# Designing a minibinder against a HigA antidote protein

A tyrosine, with its broad aromatic ring and polar tip, sits on a helix at the site studied here. It belongs to the target, a bacterial addiction module antidote protein of the HigA family, and facing it is a helical minibinder of 67 residues. Nothing was tested at the bench: all structures and effects on binding are computed.

Target sequence: MVKKRIPPVHPGVYLKELLDELALSQYRLAKDIGVSAMRVNYVVNGKRPVTAELALRLGRYFGQNPRYWLNIQSRYDMDTVEDTLSDQVARQIRPLAVAVAAIA

Starting binder: SEEERLKELNGDLQELASKVASAAEELREAGLLTPEEAERIAEEAFKRAHDISEKAVQEYLRRQAAQ

Modelled complex:
């Protein structure tokens, strides 16, 4: 039986939750970190990624390690790719024979 | 509570501003707005949402201080 899988969670979900907890508007966040409100909104709605530059701005503003945001983004990217391409990748790419023997 | 209603108001205003921003982006993609025009519309929508919510919070705090 195929196990149901939780959809990948975009970093924007975590950002929206943080804004809601703090009662902080997207406008105030955007103004305080020096980006457009549209850019913040795109990330909140899952339409654009958190880049390293945005992660640095968010980390400075919220007092977080910027890697927090990049780790969330990286997990989302990998989950997304595994959901869409994993079977295709397995069919199209054979492991290097030397590398397989070394791992075994 | 009044604090929960203020949070709901803020959330509703953010959602409305997000819908305005989405509409501006659709017009930009159709070639009916420049990127600069779409950004200005979105910025104003989010500024207005912020200002309305902030006014509501300040009025609540003023009433609390006067009781």
């Amino acid at each position: 039986m195929v196990k149901k899988r939780i959809p990948p969670v975009h970093p924007g979900v975590y950002l929206k939750e943080l804004l809601d907890e703090l009662a902080l508007s997207q406008y105030r966040l955007a103004k305080d970190i020096g980006v457009s409100a549209m850019r913040v909104n795109y990330v909140v709605n899952g339409k654009r990624p958190v880049t390293a530059e945005l992660a640095l701005r968010l980390g400075r503003y919220f007092g977080q390690n910027p890697r927090y945001w990049l780790n969330i983004q990286s997990r989302y990217d990998m989950d997304t790719v595994e959901d869409t391409l994993s079977d295709q990748v397995a069919r199209q790419i054979r492991p290097l024979a030397v590398a397989v023997a070394a791992i075994a | 509570s009044e604090e929960e209603r203020l949070k709901e108001l803020n959330g509703d205003l953010q959602e409305l501003a997000s819908k305005v921003a989405s509409a501006a982006e659709e017009l930009r993609e159709a070639g009916l707005l420049t990127p600069e025009e779409a950004e200005r519309i979105a910025e104003e929508a989010f500024k207005r949402a912020h200002d309305i919510s902030e006014k509501a919070v300040q009025e609540y705090l003023r009433r609390q201080a006067a009781q």

That tyrosine is the target's Tyr27. Every mutation below is in the binder, and each variant is built on the best design so far.

## Histidine 50 to aspartate

His50, on the binder's second helix, hydrogen-bonds to target Ser25 and rests against Ser25 and Tyr27. If aspartate were adopted here, would it be worth keeping?

Result: No, predicted binding declines. Asp50 keeps the hydrogen bond and the Tyr27 contact but no longer packs against Ser25, suggesting that the histidine ring contributes shape as well as polarity.

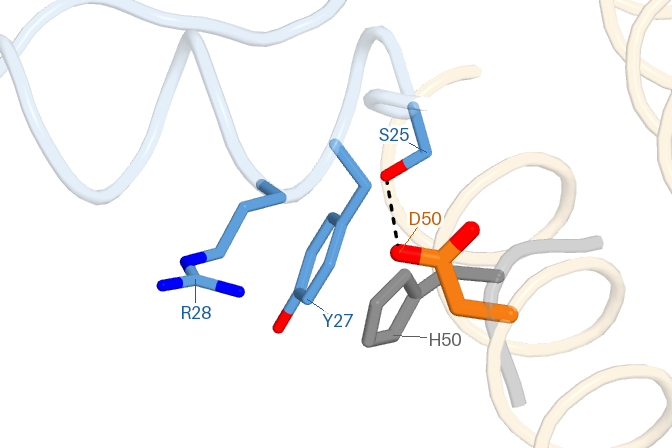
Histidine 50 to aspartate, with the old side chain gray, the new one orange, and target Ser25, Tyr27 and Arg28 blue. Here and below, any dashes link polar atoms that lie close in one sampled model; only those that persist from model to model count as bonds in the text.

## Serine 18 to aspartate

On the binder's first helix, Ser18 hydrogen-bonds to target Asn41 and Asn45. Would aspartate help or hurt the interaction?

Result: It is predicted to hurt. The variant cannot be placed reliably on the target, so its contacts are unknown. A larger, charged group may fit poorly where a hydroxyl can both donate and accept hydrogen bonds.

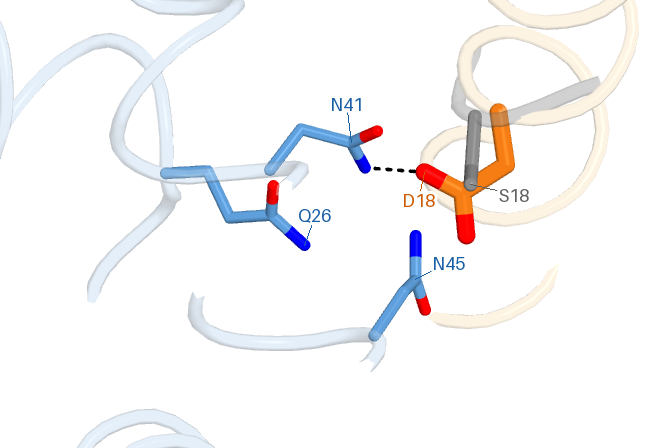
Serine 18 to aspartate, with target Gln26, Asn41 and Asn45.

## Alanine 21 to glutamine

Ala21, on the binder's first helix, only grazes target Met38 and Asn41. Is the glutamine variant predicted to improve on the best design so far?

Result: Yes, it is a predicted improvement, and it is carried forward. Gln21 lies against both residues and hydrogen-bonds to the Met38 backbone, while binder Glu39 gains contact with Met38. The longer side chain probably spans a gap that alanine leaves open.

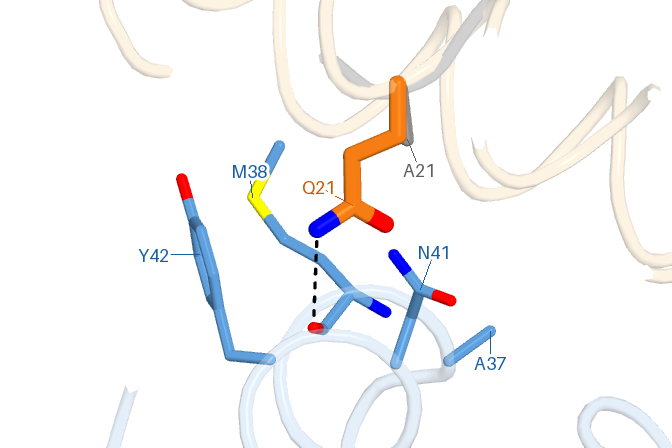
Alanine 21 to glutamine, with target Met38, Asn41 and Tyr42.

## Lysine 47 to tryptophan

Lys47, on the binder's second helix, leans on target Tyr27. Does tryptophan leave binding intact?

Result: No, it severely impairs predicted binding, and no dependable model of the complex emerges. Pairing aromatic rings can look attractive, but the rigid indole may not fit where a flexible lysine does.

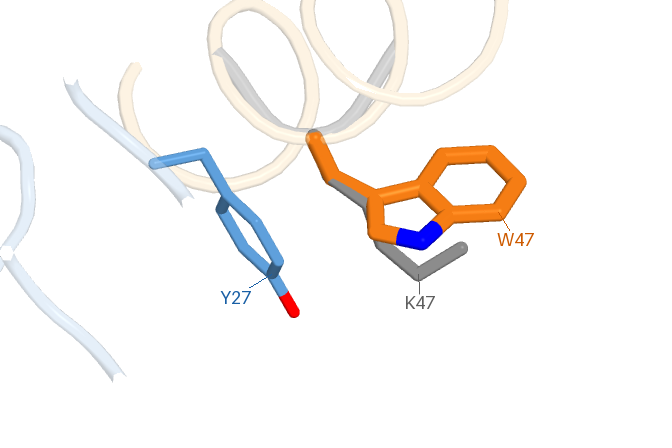
Lysine 47 to tryptophan, beside target Tyr27.

## Phenylalanine 46 to leucine

Phe46, on the binder's second helix, nestles among target Gln26, Tyr27, Ala37 and Asn41. Will leucine let the binder engage the target more strongly?

Result: No, the modelled engagement is far weaker, and the binder's position becomes uncertain. Leucine is also hydrophobic, but it probably cannot fill this space as a flat ring does.

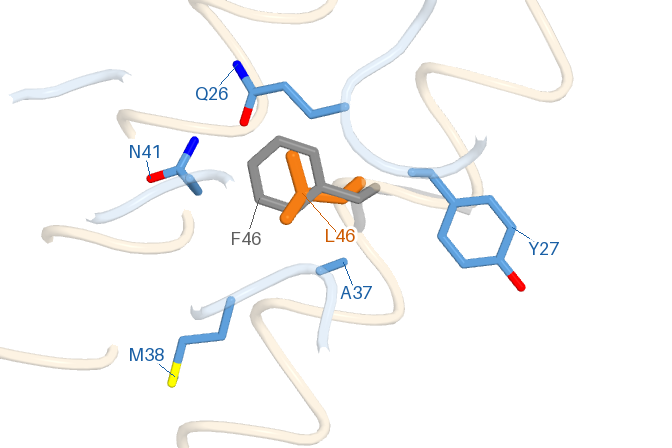
Phenylalanine 46 to leucine, among target Gln26, Tyr27, Ala37 and Asn41.

## Alanine 38 to valine

Ala38, on the binder's second helix, just brushes the target's Met38. Would valine strengthen the grip?

Result: Yes, it strengthens predicted binding, and Val38 joins Gln21 in the best design so far. Valine also touches Met38 only lightly, so the contacts do not explain the gain. A little more nonpolar surface near the methionine may help.

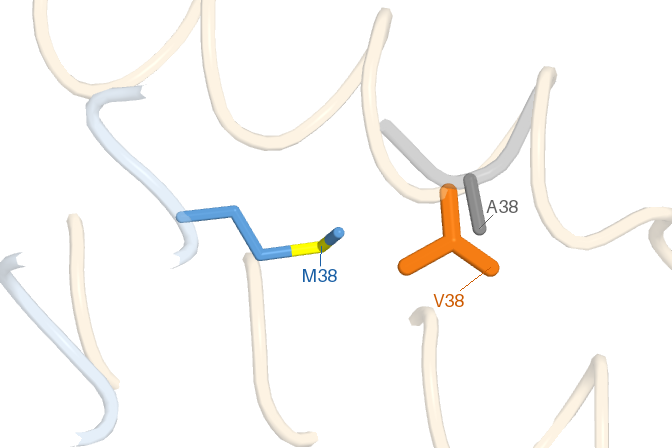
Alanine 38 to valine, beside target Met38.

## Glutamine 21 to aspartate and alanine 42 to isoleucine

Binder Gln21 now hydrogen-bonds to target Asn41 as well as the Met38 backbone, and packs against both residues. Ala42, on the binder's second helix, also touches Met38. Would aspartate at 21 with isoleucine at 42 be worth keeping?

Result: No, computed binding declines steeply, with no trustworthy bound arrangement. Aspartate may lack glutamine's reach and hydrogen-bond donor, and isoleucine may crowd Met38, but their effects cannot be separated.

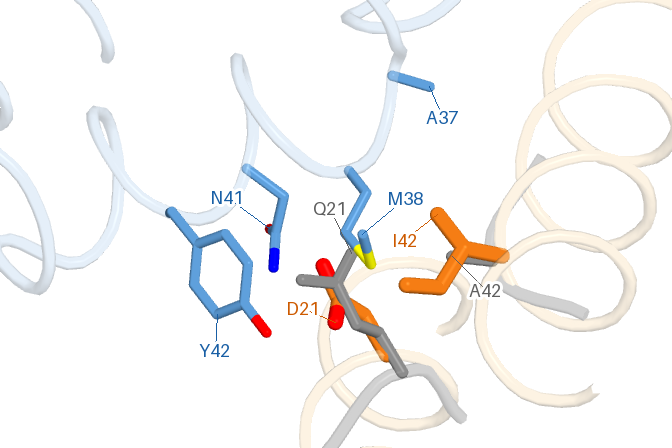
Glutamine 21 to aspartate and alanine 42 to isoleucine, laid onto the earlier design's pose near target Met38 and Asn41.

## Glutamine 14 to methionine

Gln14, on the binder's first helix, rests on target Ser25 and hydrogen-bonds to the backbone of Gln26. Would methionine help or hurt?

Result: Neither, really, according to the prediction, so Gln14 stays. Met14 gives up the hydrogen bond but lies against both Ser25 and Gln26. The added packing from a similarly slender side chain plausibly offsets the loss.

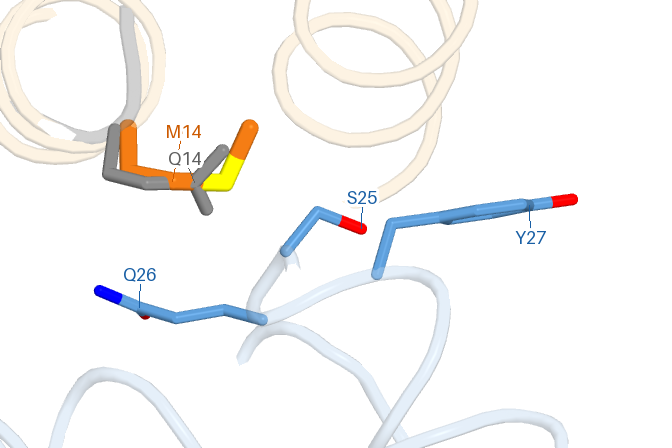
Glutamine 14 to methionine, with target Ser25, Gln26 and Tyr27.

## Glutamine 14 to arginine and phenylalanine 46 to methionine

Binder Gln14 and Phe46 both meet target Gln26, one through a hydrogen bond to its backbone and the other through packing. Is a variant with arginine at 14 and methionine at 46 predicted to be an improvement?

Result: No, it is predicted to be a large step backward, and its placement is unreliable. Either the added charge or the missing ring could be responsible, as neither mutation is tried alone.

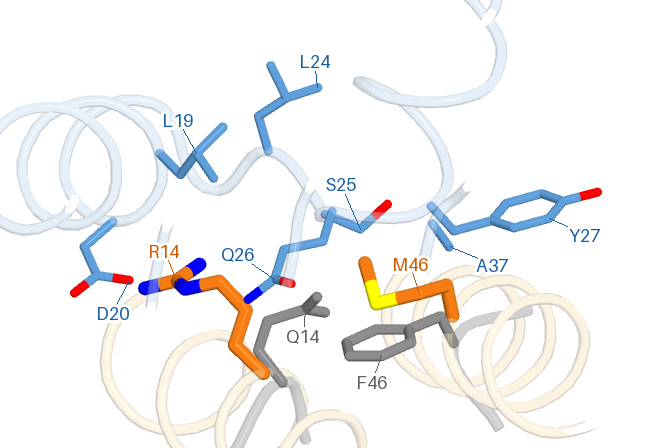
Glutamine 14 to arginine and phenylalanine 46 to methionine, laid onto the earlier design's pose near target Ser25, Gln26, Tyr27 and Ala37.

## Serine 18 to valine

Binder Ser18 still hydrogen-bonds to target Asn41 and Asn45. Does valine leave binding intact?

Result: No, it greatly impairs modelled binding. Val18 hardly reaches either asparagine, and binder Gln21 loses its bond to the target's Met38 backbone, although binder Glu39 gains contact with target Ser36. Together with the aspartate variant, this suggests that the position needs a small, neutral, polar group.

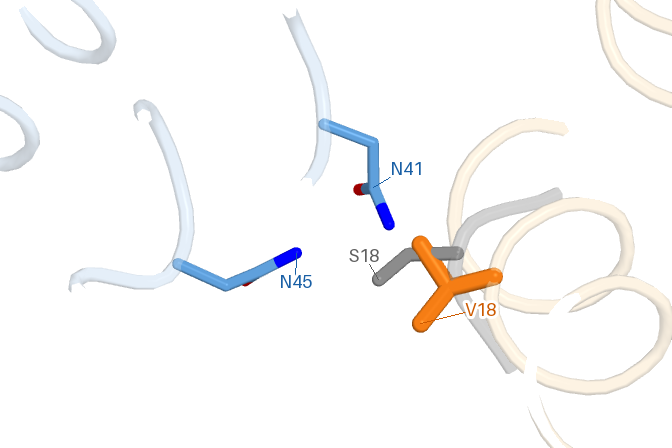
Serine 18 to valine, facing target Asn41 and Asn45.

## Glutamate 43 to glutamine and histidine 50 to aspartate

Glu43, on the binder's second helix, touches target Tyr27 and hydrogen-bonds to the Ala37 backbone. Binder His50 bonds to target Ser25 and now lies against Ser25, Tyr27 and Arg28. Will glutamine at 43 with aspartate at 50 let the binder engage more strongly?

Result: No, it is expected to engage far less strongly, and no clear binding mode appears. Asp50 alone causes a smaller decline in the starting design, so Gln43 may add to the harm, though the differing backgrounds leave this uncertain.

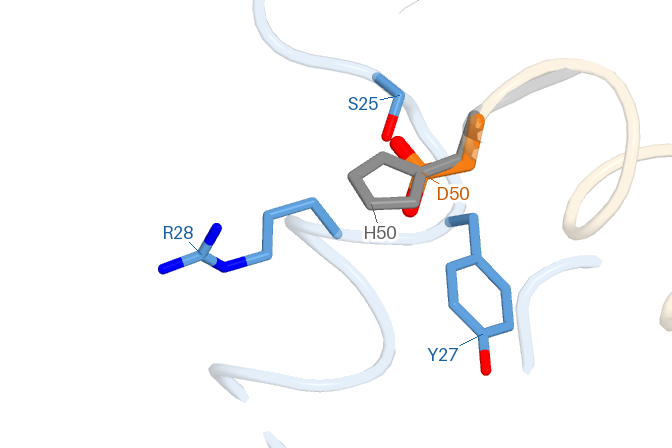
Histidine 50 to aspartate in this variant, laid onto the earlier design's pose near target Ser25, Tyr27 and Arg28.

## Phenylalanine 46 to isoleucine

The ring of binder Phe46 contacts target Gln26, Tyr27, Ala37 and Asn41. If isoleucine were adopted, would it be worth keeping?

Result: No, predicted binding falls sharply, and the contacts cannot be read with confidence. As with leucine, a smaller, branched side chain seems unable to stand in for the aromatic surface.

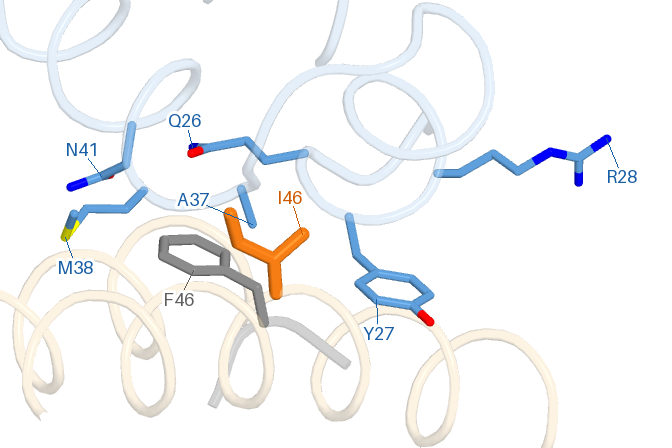
Phenylalanine 46 to isoleucine, laid onto the earlier design's pose among target Gln26, Tyr27, Ala37 and Asn41.

## Glutamine 14 to tyrosine

Binder Gln14 touches target Ser25 and bonds to the Gln26 backbone. Would tyrosine help or hurt the interaction?

Result: It is predicted to hurt badly. Tyr14 instead rests on target Gln26 and hydrogen-bonds to the Tyr27 backbone. Binder Glu43 gains a salt bridge with target Lys31, and binder Gln21 gains contact with target Tyr42. However, Gln21 loses its bond to target Met38 and its packing against Asn41, and binder Glu39 leaves Met38. The bulky ring probably shifts the binder, at a cost the new contacts do not repay.

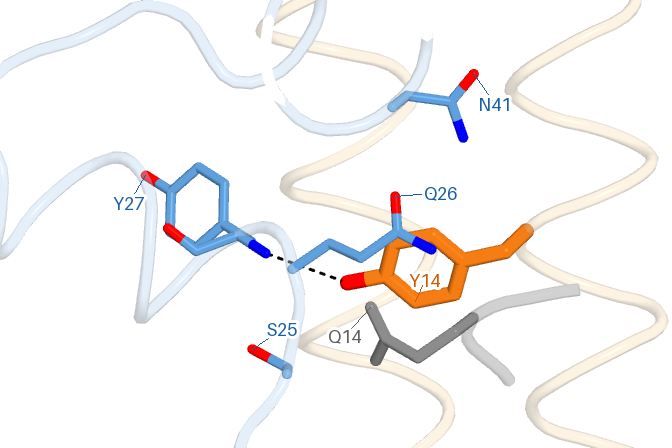
Glutamine 14 to tyrosine, with target Ser25, Gln26 and Tyr27.

## Glutamine 21 to tyrosine

Binder Gln21 both packs against and hydrogen-bonds to target Met38 and Asn41. Is the tyrosine variant predicted to improve on the best design so far?

Result: No, the prediction is a major step backward. Tyr21 covers target Met38, Asn41 and Tyr42 but makes none of glutamine's hydrogen bonds, and binder Glu43 loses its bond to the target's Ala37 backbone. Broader packing apparently cannot replace a well-placed amide here.

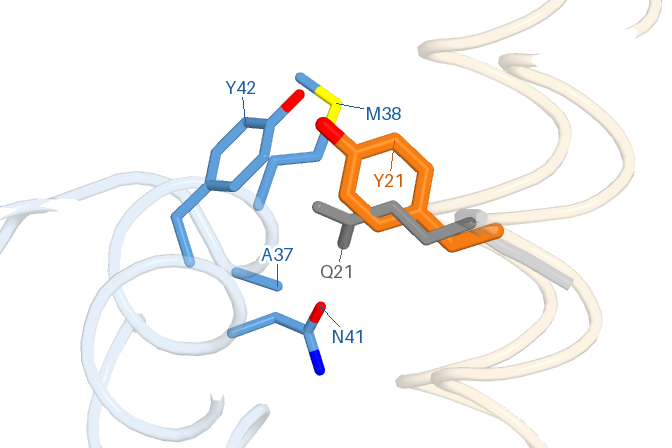
Glutamine 21 to tyrosine, with target Ala37, Met38, Asn41 and Tyr42.

## Serine 18 to glutamate and phenylalanine 46 to methionine

Binder Ser18 bonds to target Asn41 and Asn45, while binder Phe46 sits against Gln26, Tyr27, Ala37 and that same Asn41. Does glutamate at 18 with methionine at 46 leave binding intact?

Result: No, computed binding is heavily impaired, and the bound geometry is in doubt. Other substitutions at each position are harmful alone, so both mutations may contribute.

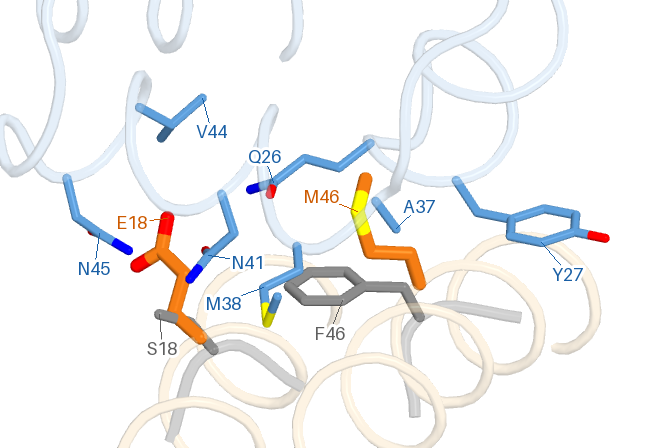
Serine 18 to glutamate and phenylalanine 46 to methionine, laid onto the earlier design's pose near target Tyr27, Asn41 and Asn45.

## Histidine 50 to valine

Binder His50 hydrogen-bonds to target Ser25 and touches Ser25, Tyr27 and Arg28. Will valine let the binder engage more strongly?

Result: No, predicted engagement is much weaker, with no settled position on the target. Valine has neither a ring nor a polar group, whereas aspartate at least retains the hydrogen bond, which may explain the larger loss here.

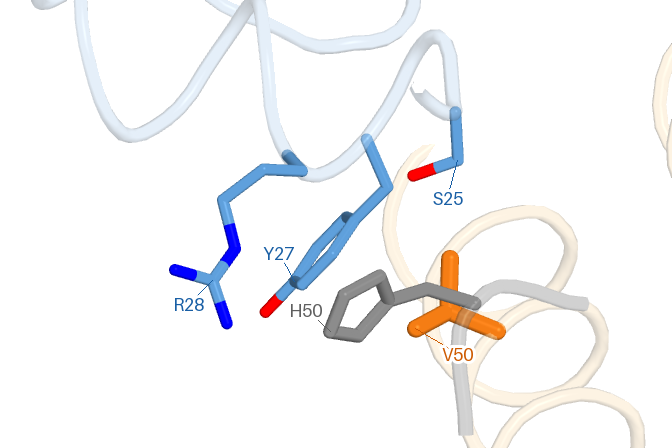
Histidine 50 to valine, with target Ser25, Tyr27 and Arg28.

## Glycine 11 to isoleucine and glutamate 25 to aspartate

On the binder's first helix, Gly11 makes no lasting contact with the target, while Glu25 rests against and hydrogen-bonds to target Tyr42. Would isoleucine at 11 with aspartate at 25 strengthen the grip?

Result: Yes, the pair strengthens predicted binding, and both mutations are kept. Ile11 reaches target Asp20, and the shorter Asp25 preserves the interactions with Tyr42. New packing, a steadier helix without glycine, or a neater fit at Tyr42 could each help, but neither mutation can be credited alone.

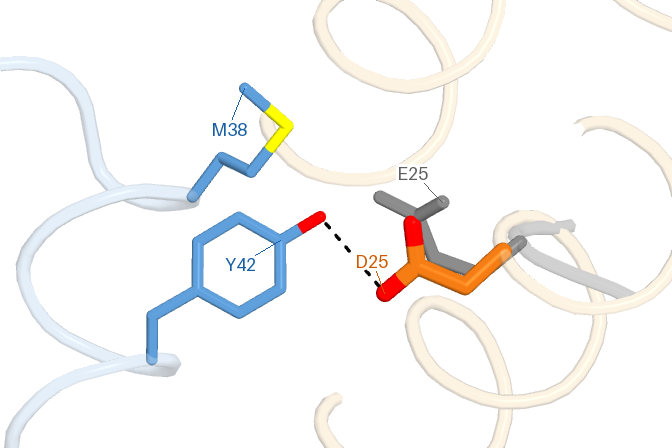
Glutamate 25 to aspartate, with target Met38 and Tyr42.

## The resulting design

The best design overall carries Ile11, Gln21, Asp25 and Val38. It is predicted to bind far better than the start, and its interface is modelled with confidence.

Final binder: SEEERLKELNIDLQELASKVQSAADELREAGLLTPEEVERIAEEAFKRAHDISEKAVQEYLRRQAAQ

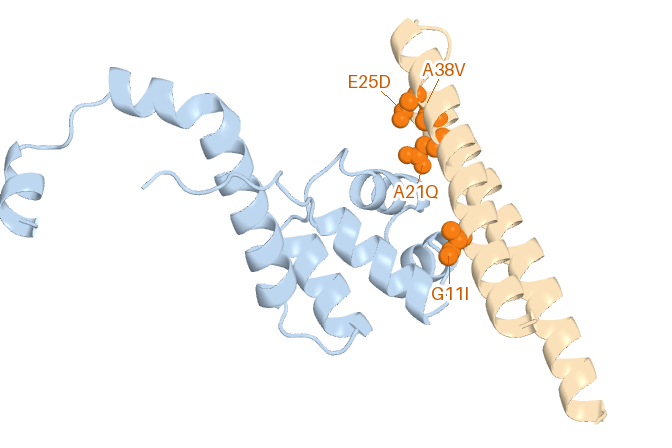
The whole final complex, with the target pale blue, the binder pale orange and the side chains that differ from the start as orange spheres.

## What this target wants from a binder

On the binder's second helix, the predictions favor phenylalanine at 46, set among target Gln26, Tyr27, Ala37 and Asn41, and histidine at 50, a polar ring that bonds to target Ser25. The flexible binder residues Glu43 and Lys47 also lie against target Tyr27. In the final model, binder Val38, Glu39 and Ala42 gather around target Met38, with valine preferred to alanine at 38.

On the first helix, they favor polar side chains of suitable length: a small serine at 18 for target Asn41 and Asn45, and a longer glutamine at 21 for Asn41 and the Met38 backbone. Position 14 accepts a slender, neutral glutamine or methionine. Isoleucine at 11 and aspartate at 25, facing target Asp20 and Tyr42, are favored as a pair. Binder Lys7 also bonds to the target's Glu21 backbone, though no variant tests it.

The predictions argue against bulky aromatics at binder positions 14, 21 and 47, branched aliphatic side chains at 46, and aspartate or valine at 18 or 50. Overall, they favor adding modest reach where the binder scarcely meets the target, while preserving the rings and the small hydroxyl that already fit.